The target here is a Ricin B lectin domain-containing protein from the fungus Morchella, and the sequence shown may be one domain of it. Such domains typically have a compact fold built from beta strands. The binder is a minibinder, a single small chain of 82 residues.

Target sequence: MSAPAGTARIIQGEGNFLTQFNDNAVVGLGQEREWKIRPAHTNNGDAIVITLKDDNSEEKCLTLDSNSDSDVINILVRPLESPPRPEQMWTIEDAIMQPRFPPIVHGRLQSLAKPGMSATIGGAVPLPRIFMNVAAVPHDDGDMDRFRWRMDYMSMSD

Starting binder sequence: MREVLGRKVENREDIVKVAKEILSNYMVEGEVKSIKISYEGNLKKAVIIMETTYGTVLEFTFIIDENDKILKPKVKKLKEGQ

Every structure here is computed, and every outcome is a prediction about the interface, not a measured affinity.

The site on the target has two neighbouring parts. One is the strand running from D152 to S157, followed by D158, the last residue shown. The other is a loop region rich in proline and hydrophobic surface: P4, M97, P99, R100, F101, P102 and P103.

The binder meets the first part with its own strand 4. Binder V75 and K77 form backbone-to-backbone hydrogen bonds with target M156 and M154, so the two strands pair. Binder K74 sits against target S157, while M1 and R2, at the start of the chain, cover target M156 and D158. The second part is met by helix 1 (I22, L23, Y26), the nearby V28 and Y54, and L58 and F60 on strand 3. Most of these gather around target F101. Each step below changes the working design, the best version so far, and compares the result with it.

## Step 1: K74->H

The edit is K74->H, on strand 4 of the binder. Predicted affinity for the target after K74->H: improved. H74 joins the working design.

Before the edit, the lysine lies against target S157. The histidine touches S155, M156 and S157, but only lightly. Nearby, binder P73 now rests on target D158, while the backbone hydrogen bond from binder R2 to D158 disappears. Binder K77 also no longer sits close to target R9, which carries the same charge. One plausible reason for the gain is that histidine has less positive charge than lysine on a surface that already includes R9.

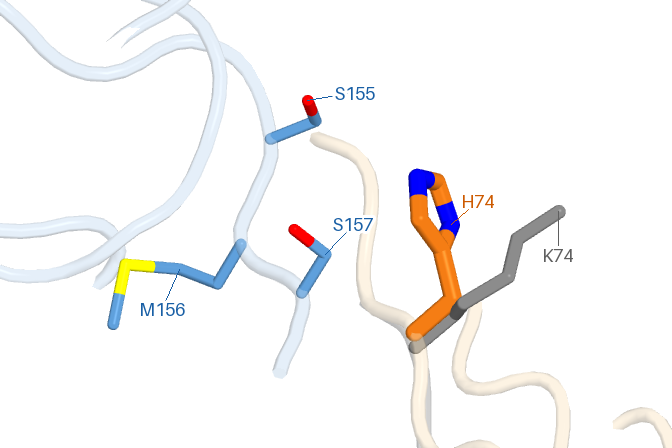
Close-up of K74->H, with the old side chain in gray, the new one in orange and target residues S155, M156 and S157 in blue. These views use one predicted model apiece and draw its polar contacts as dashes; the discussion ignores those that don't recur across predictions.

## Step 2: Y54->E, I64->V and K77->L

Three edits come together: Y54->E in a loop, I64->V on strand 3 and K77->L on strand 4. Note: the trio is expected to weaken the complex with the target. The working design stays as it was.

Binder Y54 starts out packed on target R100, with its side chain hydrogen-bonded to the backbone of F101. E54 has no steady contact with the target, even though its charge is opposite to that of R100. Position 64 has no steady contact before or after. L77 keeps what K77 had: packing on target P102 and M154, and the strand pairing with M154. The loss of tyrosine's contacts may explain the decline, but the three edits are not separated here.

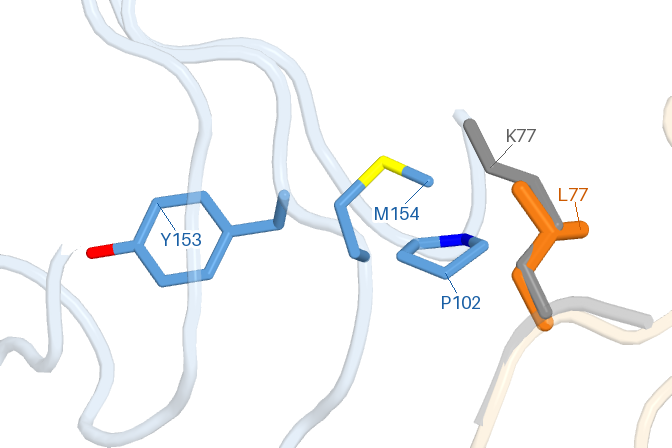
Close-up of K77->L, with target residues P102, Y153 and M154.

## Step 3: K76->I

The edit is K76->I, on strand 4. Checked in silico, K76->I looks like a binder downgrade. K76 stays in the working design.

The lysine only grazes target M154 and S155, whereas the isoleucine settles against S155. Other contacts shift too: binder R2 regains its backbone hydrogen bond to target D158 and H74 packs on S157, but P73 comes away from D158. On balance these contacts do not account for the result. A hydrophobic side chain gains a neighbour here, but that neighbour is a polar serine, which may be a poor match.

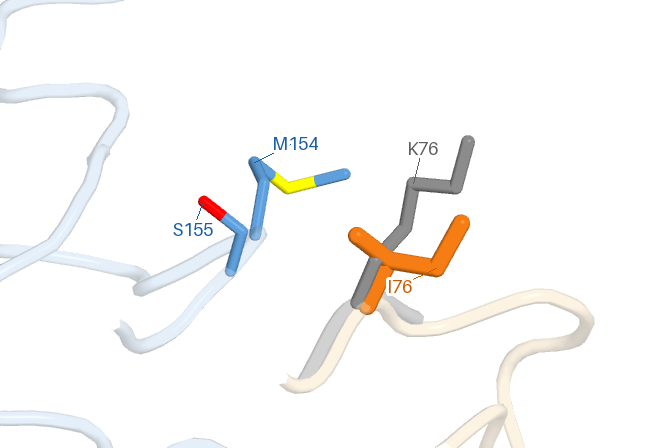
Close-up of K76->I, with target residues M154 and S155.

## Step 4: I22->L

The edit is I22->L, on helix 1. The binder bearing I22->L is predicted to engage the target far more tightly than the working design does. L22 is carried forward.

The swap is subtle. Isoleucine and leucine have the same size and the same hydrophobic character, and differ only in where the side chain branches. The isoleucine packs on target F101, yet the leucine touches it only lightly. The listed contacts therefore do not explain so large a predicted gain, and its cause remains open.

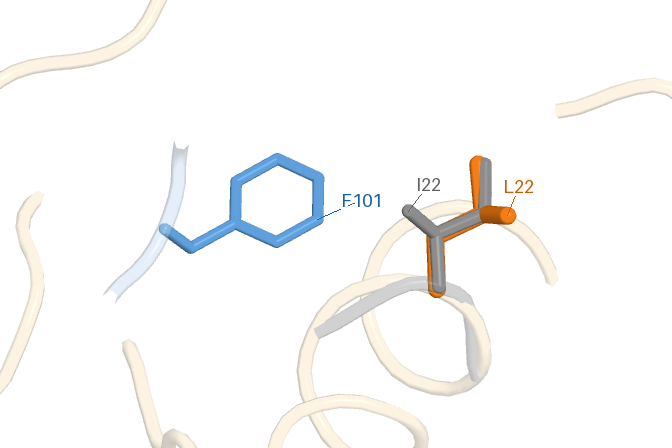
Close-up of I22->L, facing target residue F101.

## Step 5: L5->F, K76->R and K77->F

This step combines L5->F near the start of the chain with K76->R and K77->F on strand 4. Predicted affinity for the target after these edits: greatly reduced. None of them is kept.

In the working design, binder L5 packs on target D158 and K76 on S155. K77 packs on P102 and M154, pairs with M154 through the backbone, and lies near the like-charged R9. For the triple variant, the prediction does not settle on a reliable placement, so no new contacts can be read. Two of the three edits introduce a bulky aromatic ring, which may be hard to fit, but nothing here shows which edit does the damage.

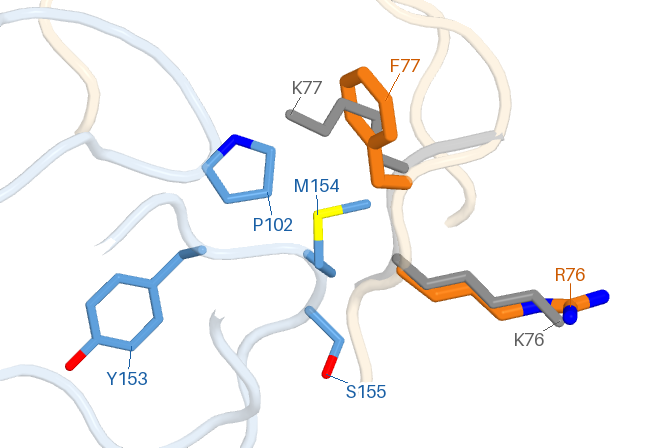
Close-up of K77->F and K76->R laid onto the earlier design's pose, with target residues P102, Y153, M154 and S155.

## Step 6: L58->T, K72->R and P73->A

Three edits are made: L58->T on strand 3, with K72->R and P73->A on strand 4. Note: the set is expected to strengthen the complex with the target. All three enter the working design.

Binder L58 packs on target F101 and P102, while T58 keeps only F101. The larger changes are at target D158. K72 barely reaches it, but R72 packs on it and forms a salt bridge. P73 merely packs there, whereas A73 makes backbone hydrogen bonds with it. Binder M1 also reaches D158, and H74 packs on S157. The new pairing of opposite charges is a likely contributor, though the three edits share the credit.

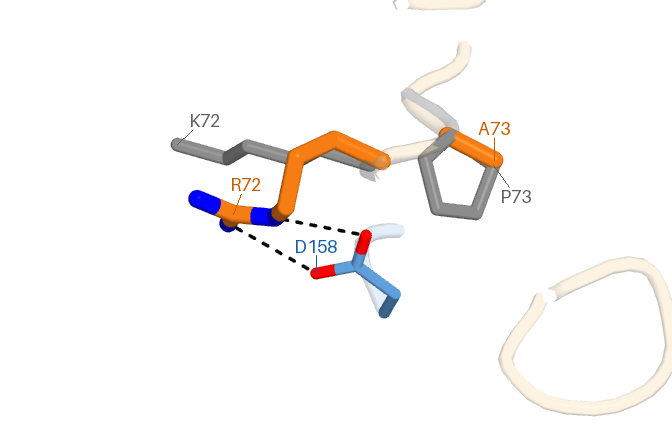
Close-up of P73->A and K72->R beside target residue D158.

## Step 7: Y26->K, T56->S and R72->Y

The edits are Y26->K on helix 1, T56->S on strand 3 and R72->Y on strand 4. Checked in silico, the combination looks like a severe binder downgrade. The working design is unchanged.

Binder Y26 has the broadest reach into the loop region, packing on target M97, F101, P103 and M156. T56 only brushes F101, and R72 holds D158 by charge. The variant has no trustworthy predicted pose, so its contacts are unknown. Putting a charged lysine in a hydrophobic pocket and removing the positive charge opposite D158 both look costly, but their effects cannot be told apart.

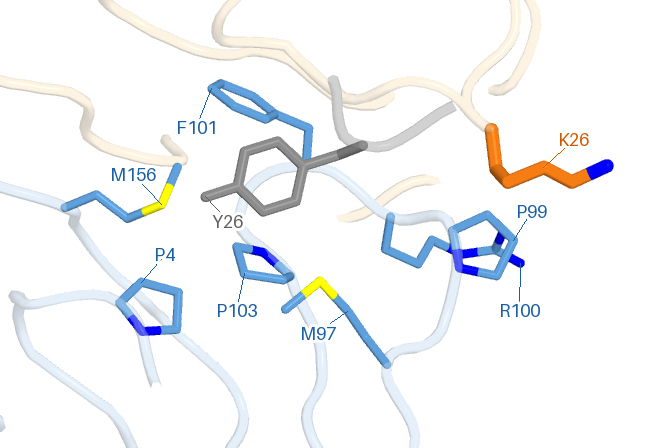
Close-up of Y26->K laid onto the earlier design's pose, with target residues P4, M97, P99, R100, F101, P103 and M156.

## Step 8: Y26->H, Y54->L and F60->L

Three aromatic residues change at once: Y26->H, Y54->L and F60->L. The binder bearing them is predicted to engage the target about as tightly as the working design does. It brings no advance, so the earlier residues stay.

H26 keeps target F101, P103 and M156 but gives up M97. L54 still packs on R100 without the tyrosine's hydrogen bond to the F101 backbone. L60 loses its steady contact with F101. In return, binder L22 and M50 now pack on F101. These new hydrophobic contacts may offset the losses.

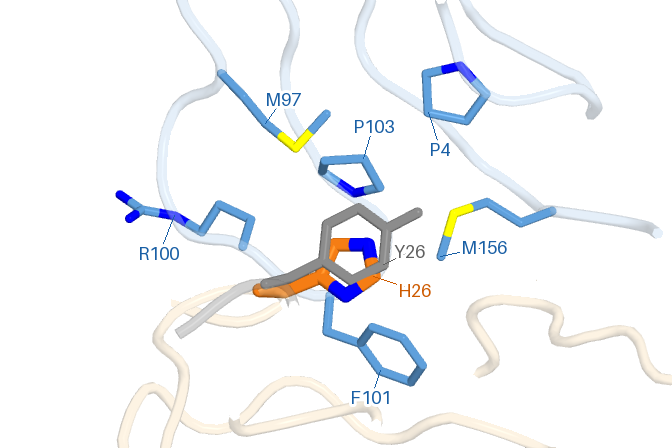
Close-up of Y26->H, with target residues P4, M97, R100, F101, P103 and M156.

## Step 9: T58->L, A73->M and H74->K

The edits are T58->L on strand 3, with A73->M and H74->K on strand 4. Two of them restore residues from the starting design, and only M73 is new. Predicted affinity for the target after the three edits: greatly reduced. The working design keeps T58, A73 and H74.

Most contacts survive. L58 still packs on target F101, K74 on S157, and M73 keeps the backbone hydrogen bonds with D158 while also packing on S157. The visible loss is binder M1's packing on D158. Methionine's extra bulk may crowd this spot, but the contacts alone do not explain so large a drop.

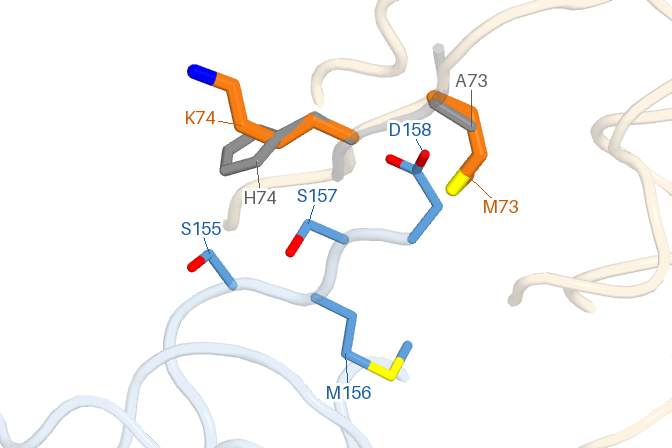
Close-up of A73->M and H74->K, with target residues S155, M156, S157 and D158.

## Step 10: L5->Q

The edit is L5->Q, in the loop near the start of the binder. Note: L5->Q is expected to weaken the complex with the target. L5 remains.

The leucine packs on target D158, while the glutamine hardly meets it. The neighbourhood loosens as well. Binder M1 and R2 stop packing on D158, and A73 loses its backbone-to-backbone bond there, although M1 gains a backbone hydrogen bond to the same residue. The likely reason is this net loss of contact around D158, which glutamine's polarity does not repair.

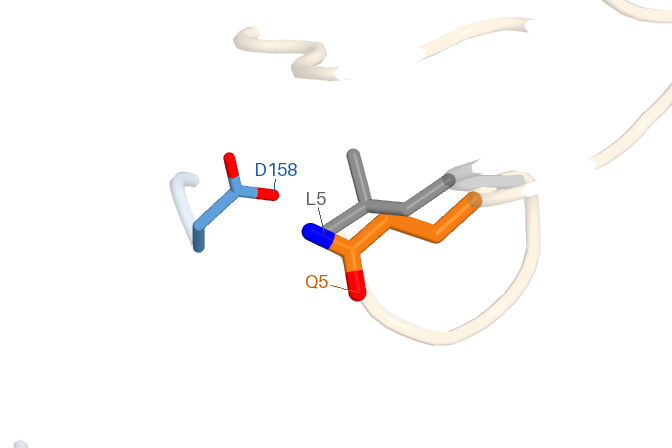
Close-up of L5->Q beside target residue D158.

## Step 11: L71->R

The edit is L71->R, at the start of strand 4. Checked in silico, L71->R looks like a wash. The working design keeps L71.

Both side chains only skim target D158. Arginine's positive charge could in principle attract the aspartate, but no salt bridge appears. An arginine at position 72 already makes one, which may leave little for a second to add.

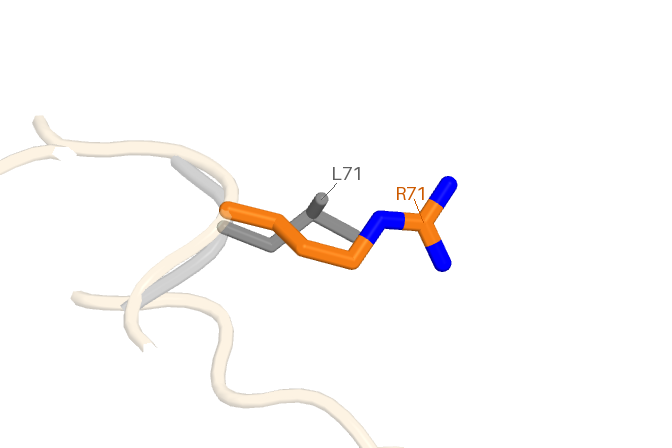
Close-up of L71->R, where no target residue lies close enough to be drawn.

## Step 12: K77->V

The edit is K77->V, on strand 4. The binder bearing K77->V is predicted to engage the target about as tightly as the working design does. K77 stays.

In the current design, binder K77 packs on target P102 and M154, pairs with M154 through the backbone, and forms a salt bridge with D152. The valine keeps everything except the salt bridge. Meanwhile binder E80 forms a salt bridge with target R9 and packs on M154, and L22 packs on F101. One salt bridge may simply stand in for the other.

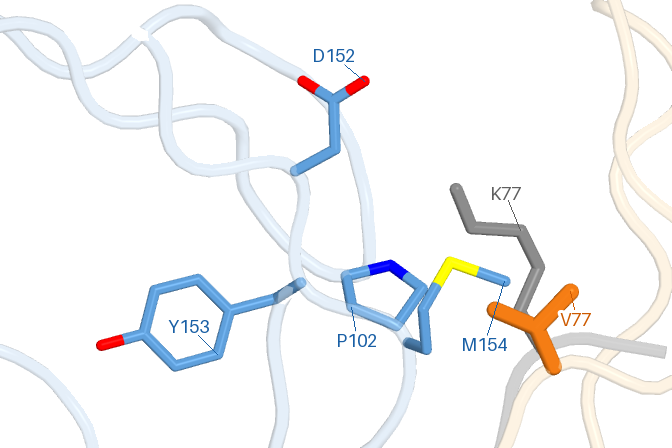
Close-up of K77->V, with target residues P102, D152, Y153 and M154.

## Step 13: L23->I

The edit is L23->I, on helix 1. Predicted affinity for the target after L23->I: essentially unchanged. L23 is retained.

Leucine and isoleucine both pack on target F101, and binder L22 now packs there too. Equal size and hydrophobicity probably make the two interchangeable at this position.

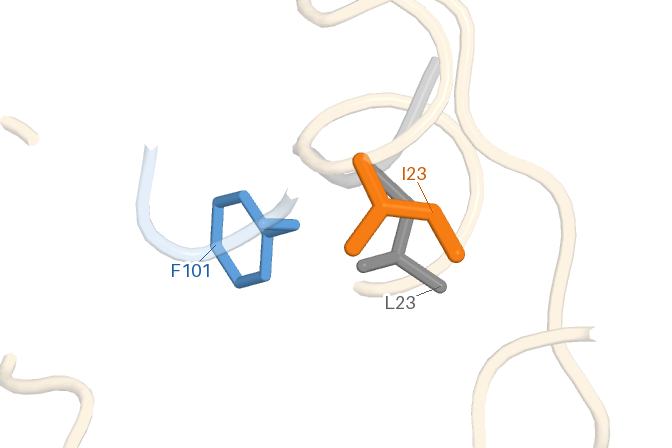
Close-up of L23->I against target residue F101.

## Step 14: H74->N

The edit is H74->N, on strand 4. Note: H74->N is expected to leave the complex with the target about the same. H74 stays.

Both side chains pack on target S157. Asparagine is smaller and has no ring, but it is also polar, which may be what matters beside a serine.

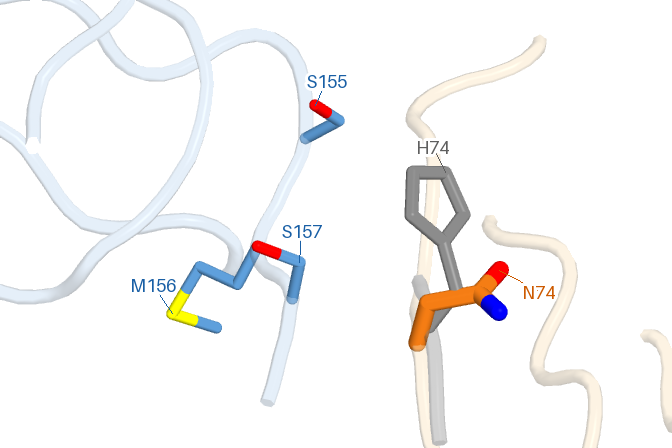
Close-up of H74->N, with target residues S155, M156 and S157.

## Step 15: L5->M, A73->K and Q82->A

The edits are L5->M near the start of the chain, A73->K on strand 4 and Q82->A at the binder's last residue. Checked in silico, the trio looks like a severe binder downgrade. The working design is unchanged.

Binder L5 packs on target D158, A73 bonds to it through the backbone, and Q82 barely meets R100. The variant yields no dependable pose, so there are no new contacts to compare. Lysine is much bulkier than alanine and may disturb the strand's end, but the edits are not separated.

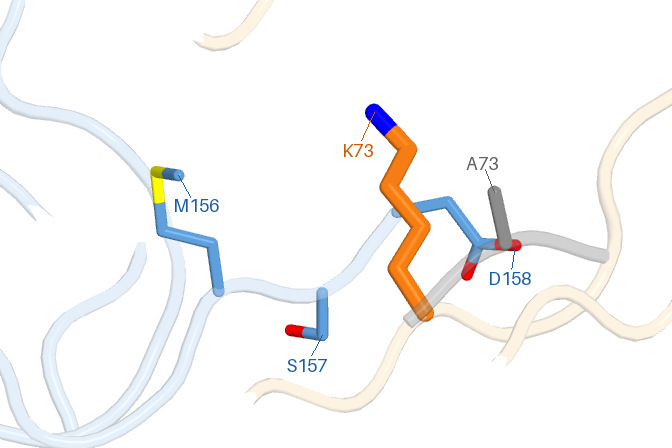
Close-up of A73->K laid onto the earlier design's pose, with target residues M156, S157 and D158.

## Step 16: L22->K

The edit is L22->K, on helix 1. The binder bearing L22->K is predicted to engage the target about as tightly as the working design does. L22 is kept.

The leucine touches target F101 lightly, while the lysine packs on it. Binder T58 also gains P102, and R2 loses its packing on D158. Lysine's long carbon chain can lie against an aromatic ring, which may be why the charge is tolerated.

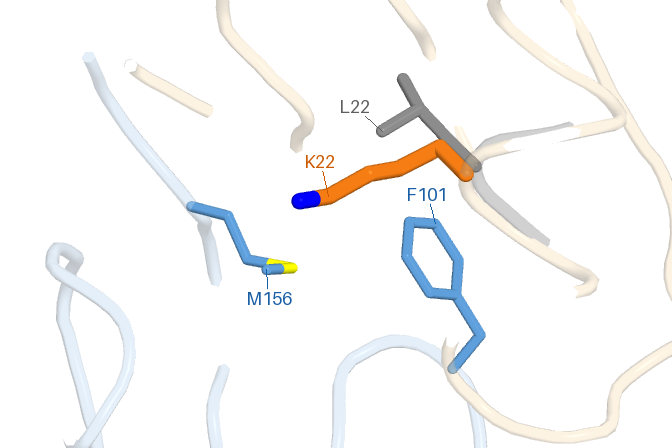
Close-up of L22->K, with target residues F101 and M156.

## Step 17: F60->H

The edit is F60->H, on strand 3. Predicted affinity for the target after F60->H: about the same. F60 remains.

Both rings pack on target F101. Binder L22 joins them there and T58 adds P102, while R2 lets go of D158. Histidine is more polar but still aromatic, which may be enough to face F101.

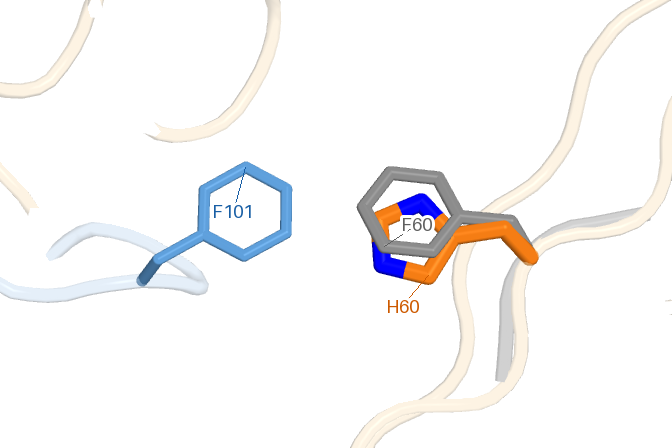
Close-up of F60->H against target residue F101.

## Step 18: L22->D, R72->K and A73->K

The edits are L22->D on helix 1, with R72->K and A73->K on strand 4. Note: together they are expected to weaken the complex with the target severely. None is adopted.

D22 packs on target F101. K72 barely touches D158 and loses arginine's salt bridge, but K73 forms one of its own and keeps the backbone pairing. Binder M1 loses its packing on M156, S157 and D158. That loss may contribute, and it shows that a salt bridge to D158 is not sufficient by itself.

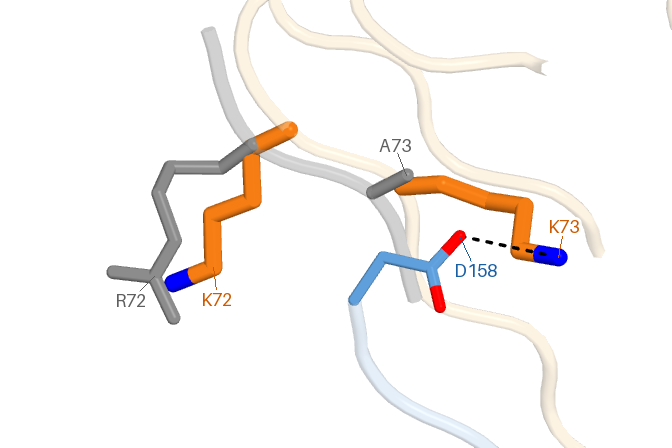
Close-up of A73->K and R72->K beside target residue D158.

## Step 19: V28->I

The edit is V28->I, in the loop after helix 1. Checked in silico, V28->I looks like a wash. V28 stays.

The valine packs on target R100 and F101, and the slightly larger isoleucine adds P99. The extra hydrophobic contact appears too small to matter.

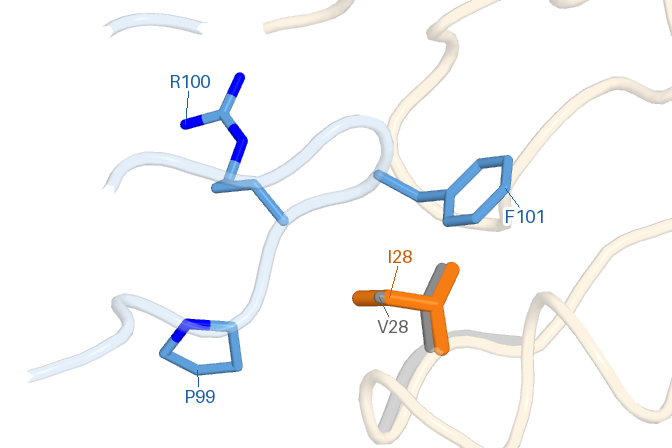
Close-up of V28->I, with target residues P99, R100 and F101.

## What this target wants from a binder

The best design overall is the one formed at step 6. It differs from the start by I22->L, L58->T, K72->R, P73->A and K74->H, and is predicted to bind far better than the starting design.

Final binder sequence: MREVLGRKVENREDIVKVAKELLSNYMVEGEVKSIKISYEGNLKKAVIIMETTYGTVTEFTFIIDENDKILRAHVKKLKEGQ

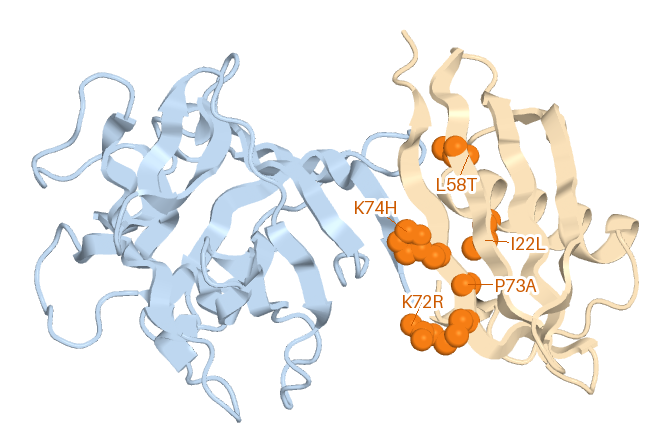
The whole final complex, with the target in pale blue, the binder in pale orange and the side chains that differ from the start as orange spheres.

The predictions favor a binder strand paired with target M154 to M156, anchored at both ends. At the D158 end, they favor arginine at 72, a small residue at 73 and leucine at 5. Glutamine at 5 is worse on its own. The evidence at 72 and 73 comes only from combined edits, but lysine or tyrosine at 72, and methionine or lysine at 73, appear only in variants that fare far worse. Position 74, facing S157, suits a polar side chain such as histidine or asparagine, with histidine preferred to lysine. Position 76 is better as lysine than isoleucine. Position 77 accepts lysine or valine, provided the backbone pairing and the packing on P102 and M154 remain.

Around F101, the predictions favor hydrophobic or aromatic cover with some freedom in its details. Leucine or isoleucine serves at 23, valine or isoleucine at 28, and phenylalanine or histidine at 60. Position 22 strongly prefers leucine to isoleucine, for reasons the contacts do not reveal, yet accepts lysine. Tyrosines at 26 and 54 make wide contacts, and the milder changes to histidine and leucine are tolerated together. Lysine at 26 and glutamate at 54 occur only in losing combinations, so they are best avoided, though neither is proven to be the cause.